The surface this binder covers, on an ASCH domain-containing protein from Actinomycetes, consists of strands bordered by loops and a helical stretch, with charged and nonpolar side chains mixed across it. The binder is a nanobody, and both chains are numbered sequentially, not by an antibody scheme. All structures and substitution effects here are computed predictions, not measurements.

Target sequence: MPVAEFATPGPLRDRLVQLIRSGAKTGTSSLLGDYDAEGQPLPRLGECQALIDSTGRVVATLEITEVATMRLAEVPWEHVLAEGEGHRSVAQWREAHEEFWTAAPPEACAEVPGRDVDDDTLVVLERFRLLPDPVK

Starting nanobody: QVQLQESGGGLVQPGGSLRLSCAASGTIDDFNSMGWYRQAPGKERELVASIFFRGDTSYAESVEGRFTISRDNVKNTLYLQMNSLKPEDTAMYYCRDLYYSSWGQGTQVTVSS

Structure prediction before any mutation:
């Protein structure tokens, strides 16, 4: 089962995991270019992923219920609501995500600079649901 | 791959209506998330409406309340019902598979008195 990692371990991951487990967060966004750079296929509809917390412990199972690609400028309000992070507009959501995506991590070496994003940057929009604890 | 074929465009007077169709062939389950885009002369292609696998829809502000996206999964066909058409709706209209990023060839809509 693939692992669902949200941010790096730490306070942001802990918050995102809490939002998912409460049902407030049912969507996420990533850069299509990151999939291309890693040679990773997009998630499939119905794919199950193991949600991990900051200690690497599996705390839930997610099922992918939507996958779409579009320009960053085309991201709809309904998706921003599904992300569940408290943003009050698409513009506020976009500003926060651009800041996150363009920041170079402190451990990044000089050959891995921060990413540029603009209106035409392709993003992957995913929706998911929290699965109940399984009965084997 | 998915092949997409748009139809239903034409010349219409302001205030009129048209229904565009997009026939999809290929793997059916992979094409439930779809979009309609348009491109006016000298402008960039823009997203007009989208419909996701679970049926959620979204619209550009300029067309909300006037256009309706829908699909028929039995016929594997995407629709765009366009009402109260305005001259600024004149464009080439394209359907797109949002997962594979496949495009149709387009159908022209012209709104002119």

Each variant is compared with the reference, the best design so far, which is initially the starting nanobody. Substitutions are always in the binder.

## Variant 1: L98P and S101R

Up, down or flat: how do L98P and S101R together affect binding?

Prediction: Down. In the reference's CDR3, L98 rests against target A68 and hydrogen-bonds to target T69 through its backbone, while S101 also bonds to T69. The variant cannot be placed reliably. Proline lacks a backbone NH and arginine is much bulkier than serine, so either could be responsible.

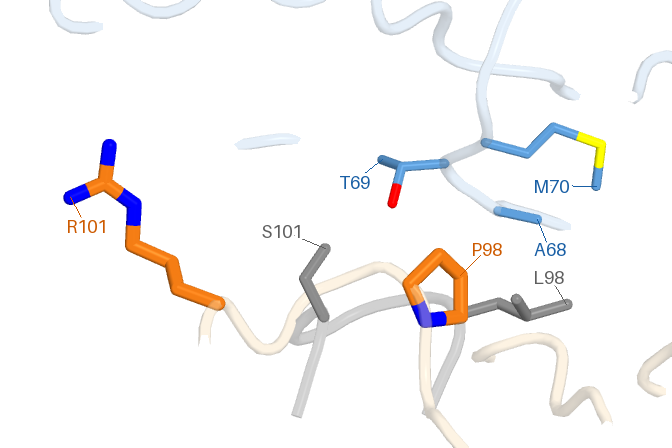
L98P and S101R are overlaid on the reference pose near target A68, T69 and M70, with old side chains gray, new ones orange and target residues blue. Throughout, dashed lines are the polar contacts of just the one model drawn; some don't hold up in repeat predictions, and the text doesn't count them.

## Variant 2: Y99L and S101G

Would I regret ordering Y99L with S101G?

Prediction: Probably; binding gets worse. Binder Y99 in CDR3 lies against target L42 and V67. Leucine removes its ring, glycine removes the hydroxyl that S101 offers target T69, and no dependable complex emerges. The two effects cannot be separated.

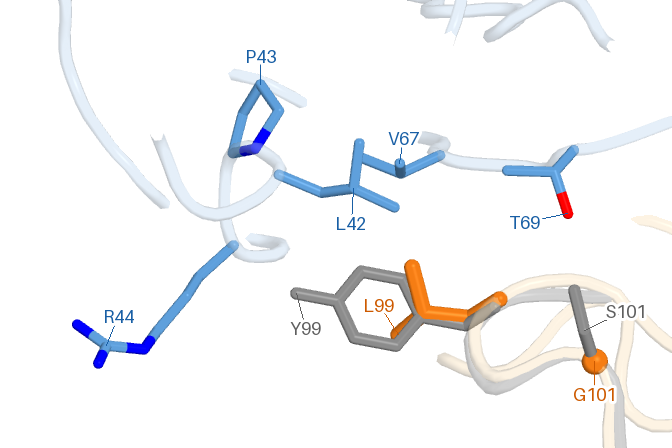
Y99L and S101G are overlaid on the reference pose near target L42, V67 and T69.

## Variant 3: Y99H

Does Y99H favour or disfavour binding?

Prediction: It disfavours binding. A smaller, more polar ring may cover target L42 and V67 less well in this design, but the variant's placement is too uncertain to tell.

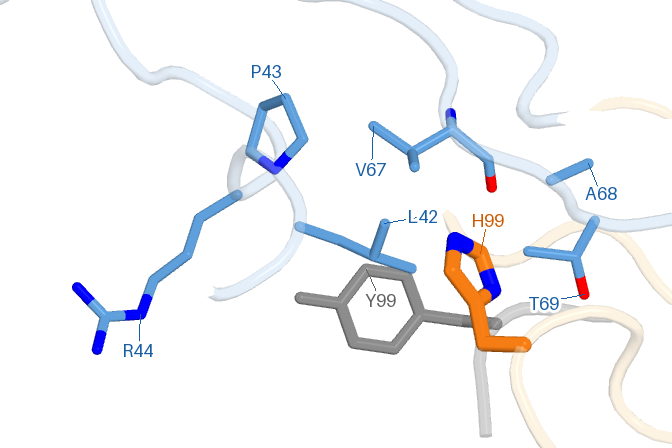
Y99H is overlaid on the reference pose near target L42, P43 and V67.

## Variant 4: F52W and F53R

Does binding go up, go down or stay flat with F52W and F53R?

Prediction: Up. In CDR2, F52 contacts target E66 and M70, whereas the larger W52 spreads over E66, A68 and L125. Binder R53 keeps phenylalanine's contacts with target L45 and E66, including a backbone hydrogen bond to E66, and adds a bond to the backbone of T65. Broader coverage and the new bond could both help, so neither substitution gets sole credit. This variant becomes the reference.

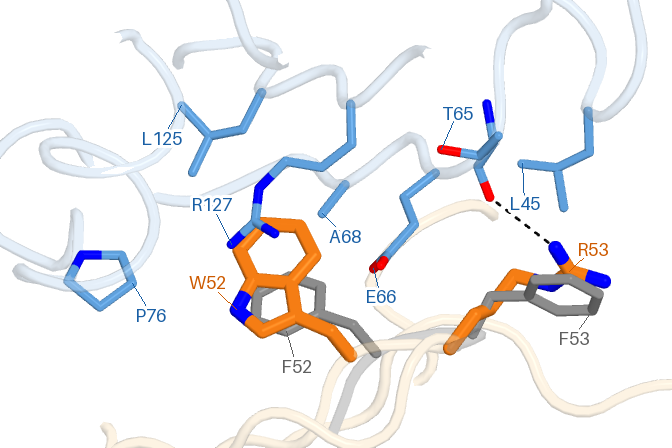
F52W and F53R are shown with target L45, T65, E66, A68 and L125.

## Variant 5: L98S

Is L98S a substitution I would regret?

Prediction: Probably; binding gets much worse. Serine could in principle keep the backbone bonds to target T69, yet the complex is no longer well defined. This suggests that leucine's nonpolar contact with target A68 matters too.

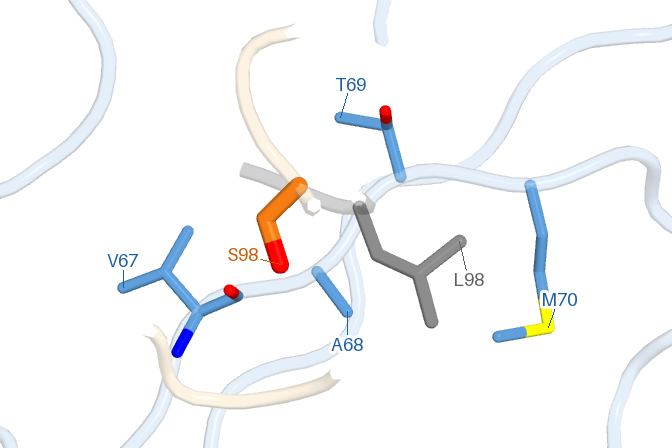
L98S is overlaid on the reference pose near target A68 and T69.

## Variant 6: Y99H

With W52 and R53 in place, does Y99H favour or disfavour binding?

Prediction: It favours binding. In this reference, Y99 contacts target L42 and V67 and hydrogen-bonds to the backbone of P43. Histidine keeps that bond and the V67 contact, trading L42 for R44 and L45, while binder framework residue Y37 loses its hold on target E74. The compact polar ring seems to suit this loop, but only in context: the same substitution fares worse before the CDR2 changes. H99 is carried forward.

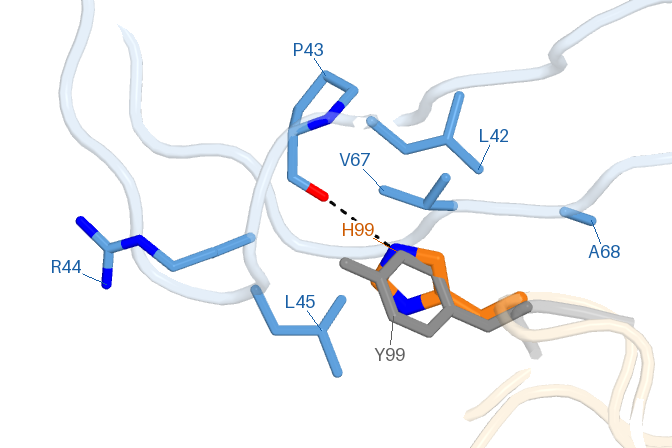
Y99H is shown with target L42, P43, R44, L45 and V67.

## Variant 7: W52Y

Up, down or flat: what does W52Y do to binding?

Prediction: Sharply down. Binder W52 now spans target E66, A68, L125 and R127. Tyrosine is aromatic too, but gives no trustworthy arrangement, perhaps because a single ring cannot cover the same patch.

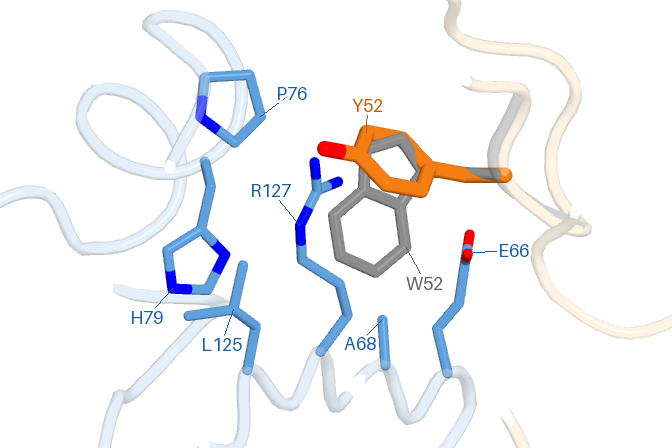
W52Y is overlaid on the reference pose near target E66, A68, L125 and R127.

## Variant 8: N32T and R54P

Would I regret ordering N32T with R54P?

Prediction: Probably; binding falls steeply. Binder N32 in CDR1 only grazes target L45, and R54 in CDR2 sits near the like charge of target R127. The variant removes that charge pairing but has no reliable position on the target. Proline may distort CDR2, though N32T could also contribute.

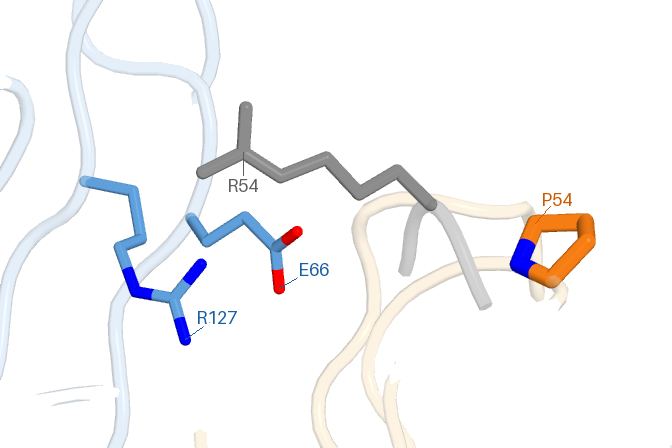
R54P is overlaid on the reference pose near target E66 and R127.

## Variant 9: S33G

Does S33G favour or disfavour binding?

Prediction: It does neither. Binder S33 in CDR1 hydrogen-bonds to target E66, while glycine makes no lasting contact. The bond appears dispensable, as exposed hydrogen bonds competing with water often are. The reference keeps S33.

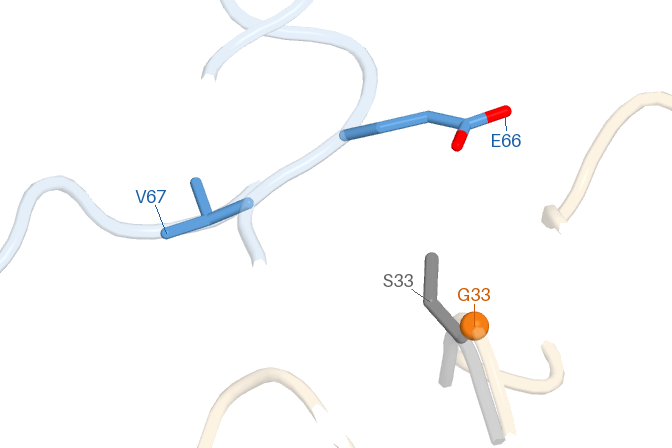
S33G is shown with target E66 and V67.

## Variant 10: R54T

Is binding up, down or flat with R54T?

Prediction: Up. Threonine removes the positive charge beside target R127 and hydrogen-bonds to target E66 through both backbone and side chain. Binder W52 also gains contact with target P76. Less repulsion and better bonding plausibly explain the gain, and T54 joins the reference.

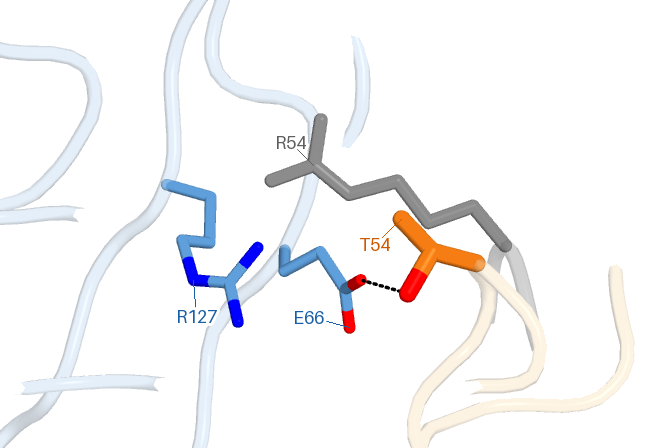
R54T is shown with target E66 and R127.

## Variant 11: W52H and R96S

Are W52H and R96S a pair I would regret?

Prediction: Probably; binding is far weaker. Histidine shrinks the ring covering target E66, A68, P76 and L125. Serine is probably too short to reproduce the hydrogen bonds from R96, in CDR3, to the backbone and side chain of target T69. The variant's placement is unresolved, and either loss might account for that.

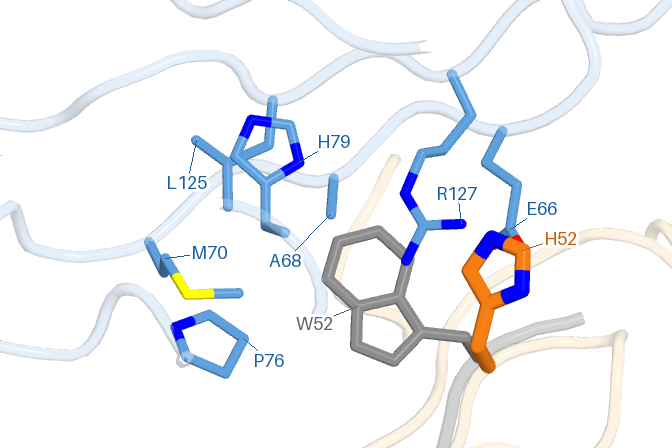
W52H is overlaid on the reference pose near target E66, A68, P76 and L125.

## Variant 12: S33A

Does S33A favour or disfavour binding?

Prediction: It favours binding. Alanine gives up serine's hydrogen bond to target E66 and lightly brushes E66, V67 and A68. Since glycine brings no gain, the methyl group may fill a small gap or steady CDR1, though such faint contacts do not settle the reason. A33 is carried forward.

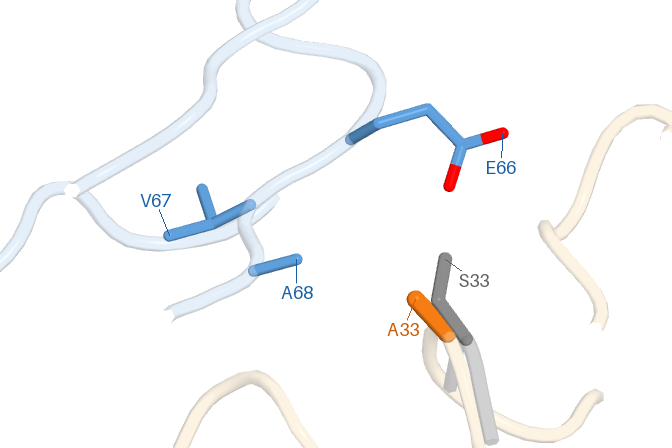
S33A is shown with target E66, V67 and A68.

## Variant 13: W52N

Up, down or flat: how does W52N affect binding?

Prediction: Far down. A small polar amide replaces the broad ring lying across target E66, A68, P76, L125 and R127, and no credible complex results. As with tyrosine, lost surface coverage is the likely cause.

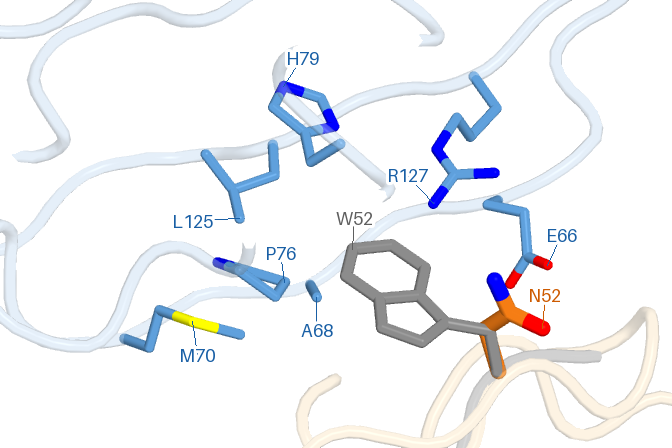
W52N is overlaid on the reference pose near target E66, A68, P76, L125 and R127.

## Variant 14: H99L

Would I regret ordering H99L?

Prediction: Probably; binding gets much worse. Binder H99 now contacts target L42, R44, L45 and V67 and hydrogen-bonds to the backbone of P43. Leucine retains only V67. With neither a flat ring nor a polar side chain, it apparently cannot hold the loop.

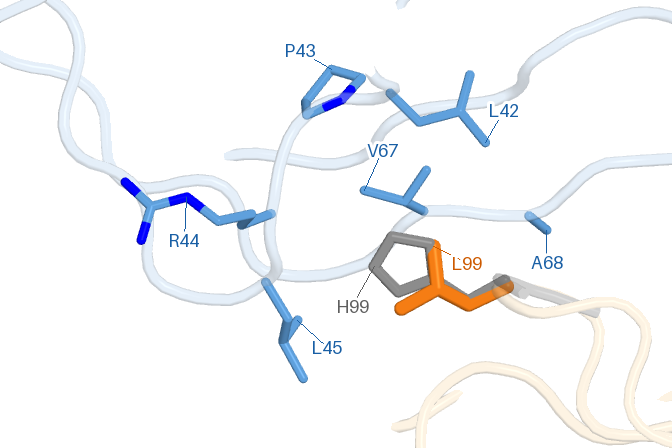
H99L is shown with target L42, P43, R44, L45 and V67.

## Variant 15: L98I

Does L98I favour or disfavour binding?

Prediction: It strongly disfavours binding. Isoleucine matches leucine in size and nonpolar character, yet the binder cannot be positioned with confidence. Branching next to the backbone may spoil the fit against target A68 or the pairing with T69, so shape seems to count as well.

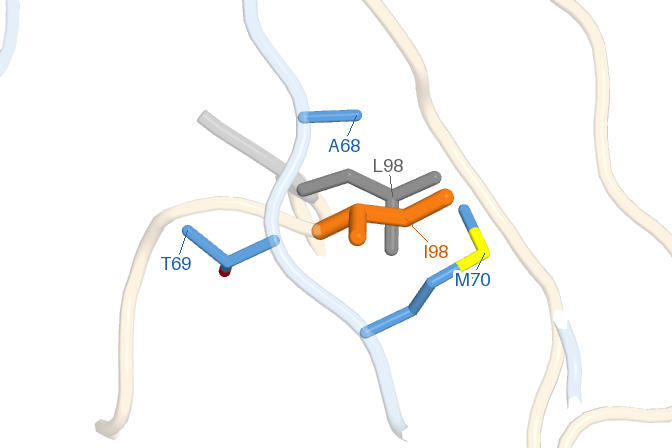
L98I is overlaid on the reference pose near target A68, T69 and M70.

## Variant 16: L98N

Does L98N send binding up, send it down or leave it flat?

Prediction: Sharply down. Asparagine keeps the backbone pairing with target T69 but loses the other bond to T69 and the contact with A68. Elsewhere, binder H99 leaves target L42, and framework L47 loses its backbone bond to target E74. Binder W52 newly touches and bonds to target E78, without making up the loss. Leucine's side chain may therefore help seat the whole interface.

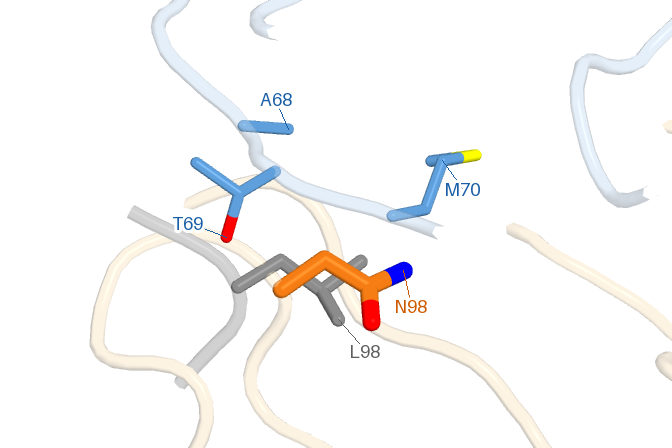
L98N is shown with target A68, T69 and M70.

## Variant 17: H99Y

Would I regret going back to tyrosine with H99Y?

Prediction: Probably; binding gets worse. Tyrosine keeps target L42, V67 and the bond to the P43 backbone, but loses R44 and L45. At target E74, a bond from binder Y37 replaces one from binder L47. Histidine's fuller contact with the loop probably explains its advantage in this background.

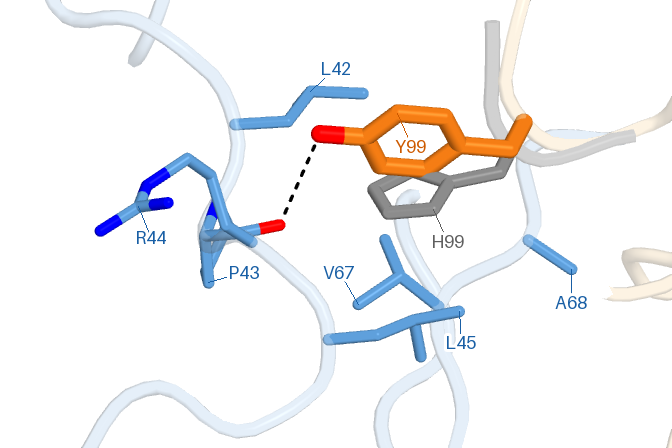
H99Y is shown with target L42, P43, R44, L45 and V67.

## Variant 18: W52Y and L98S

Do W52Y and L98S together favour or disfavour binding?

Prediction: They strongly disfavour it. Both side chains that flank target A68 shrink, and no convincing complex forms. Each substitution alone is also predicted to be very costly in an earlier reference, and neither rescues the other.

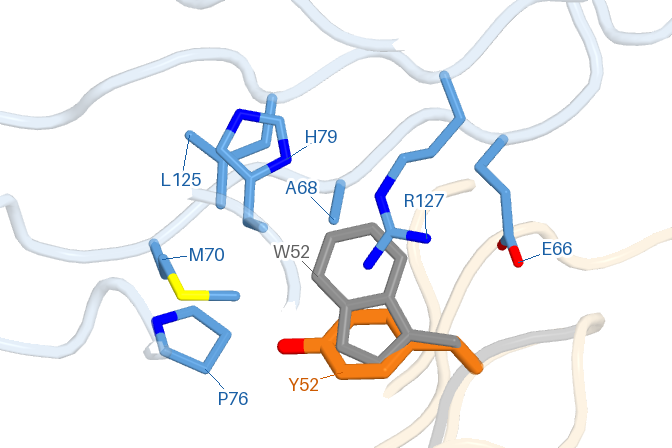
W52Y is overlaid on the reference pose near target E66, A68, P76, L125 and R127.

## What the target wants

The best design overall is variant 12, carrying S33A, F52W, F53R, R54T and Y99H. Its modelled interface is confident, and its predicted binding is far better than the starting nanobody's.

Final nanobody: QVQLQESGGGLVQPGGSLRLSCAASGTIDDFNAMGWYRQAPGKERELVASIWRTGDTSYAESVEGRFTISRDNVKNTLYLQMNSLKPEDTAMYYCRDLHYSSWGQGTQVTVSS

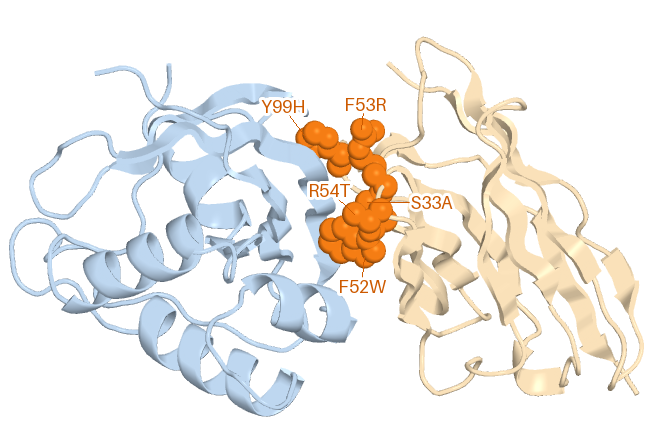
The final complex shows the target in pale blue and the binder in pale orange, with side chains that differ from the start as orange spheres.

The predictions favour a binder that grips the target strand from T65 to T69 with both CDR2 and CDR3. Binder position 52 calls for tryptophan's broad ring across target E66, A68, P76, L125 and R127. Position 98 calls for leucine, set against target A68 with its backbone paired to T69. Position 99 does best with histidine, which engages the target's L42 to L45 loop, provided the CDR2 changes are present.

Around these, the predictions favour small, neutral threonine at binder position 54 and alanine at 33. Binder R53 bonds to target T65 and E66, R96 and S101 bond to T69, D56 forms a salt bridge with R127, and L47 holds E74. These contacts seem worth keeping, although none is tested in isolation.

The predictions argue against smaller side chains at binder position 52, polar residues or isoleucine at 98, leucine at 99, and a positive charge at 54 beside target R127. Proline at 54 or 98 is also suspect, though it appears only alongside other substitutions.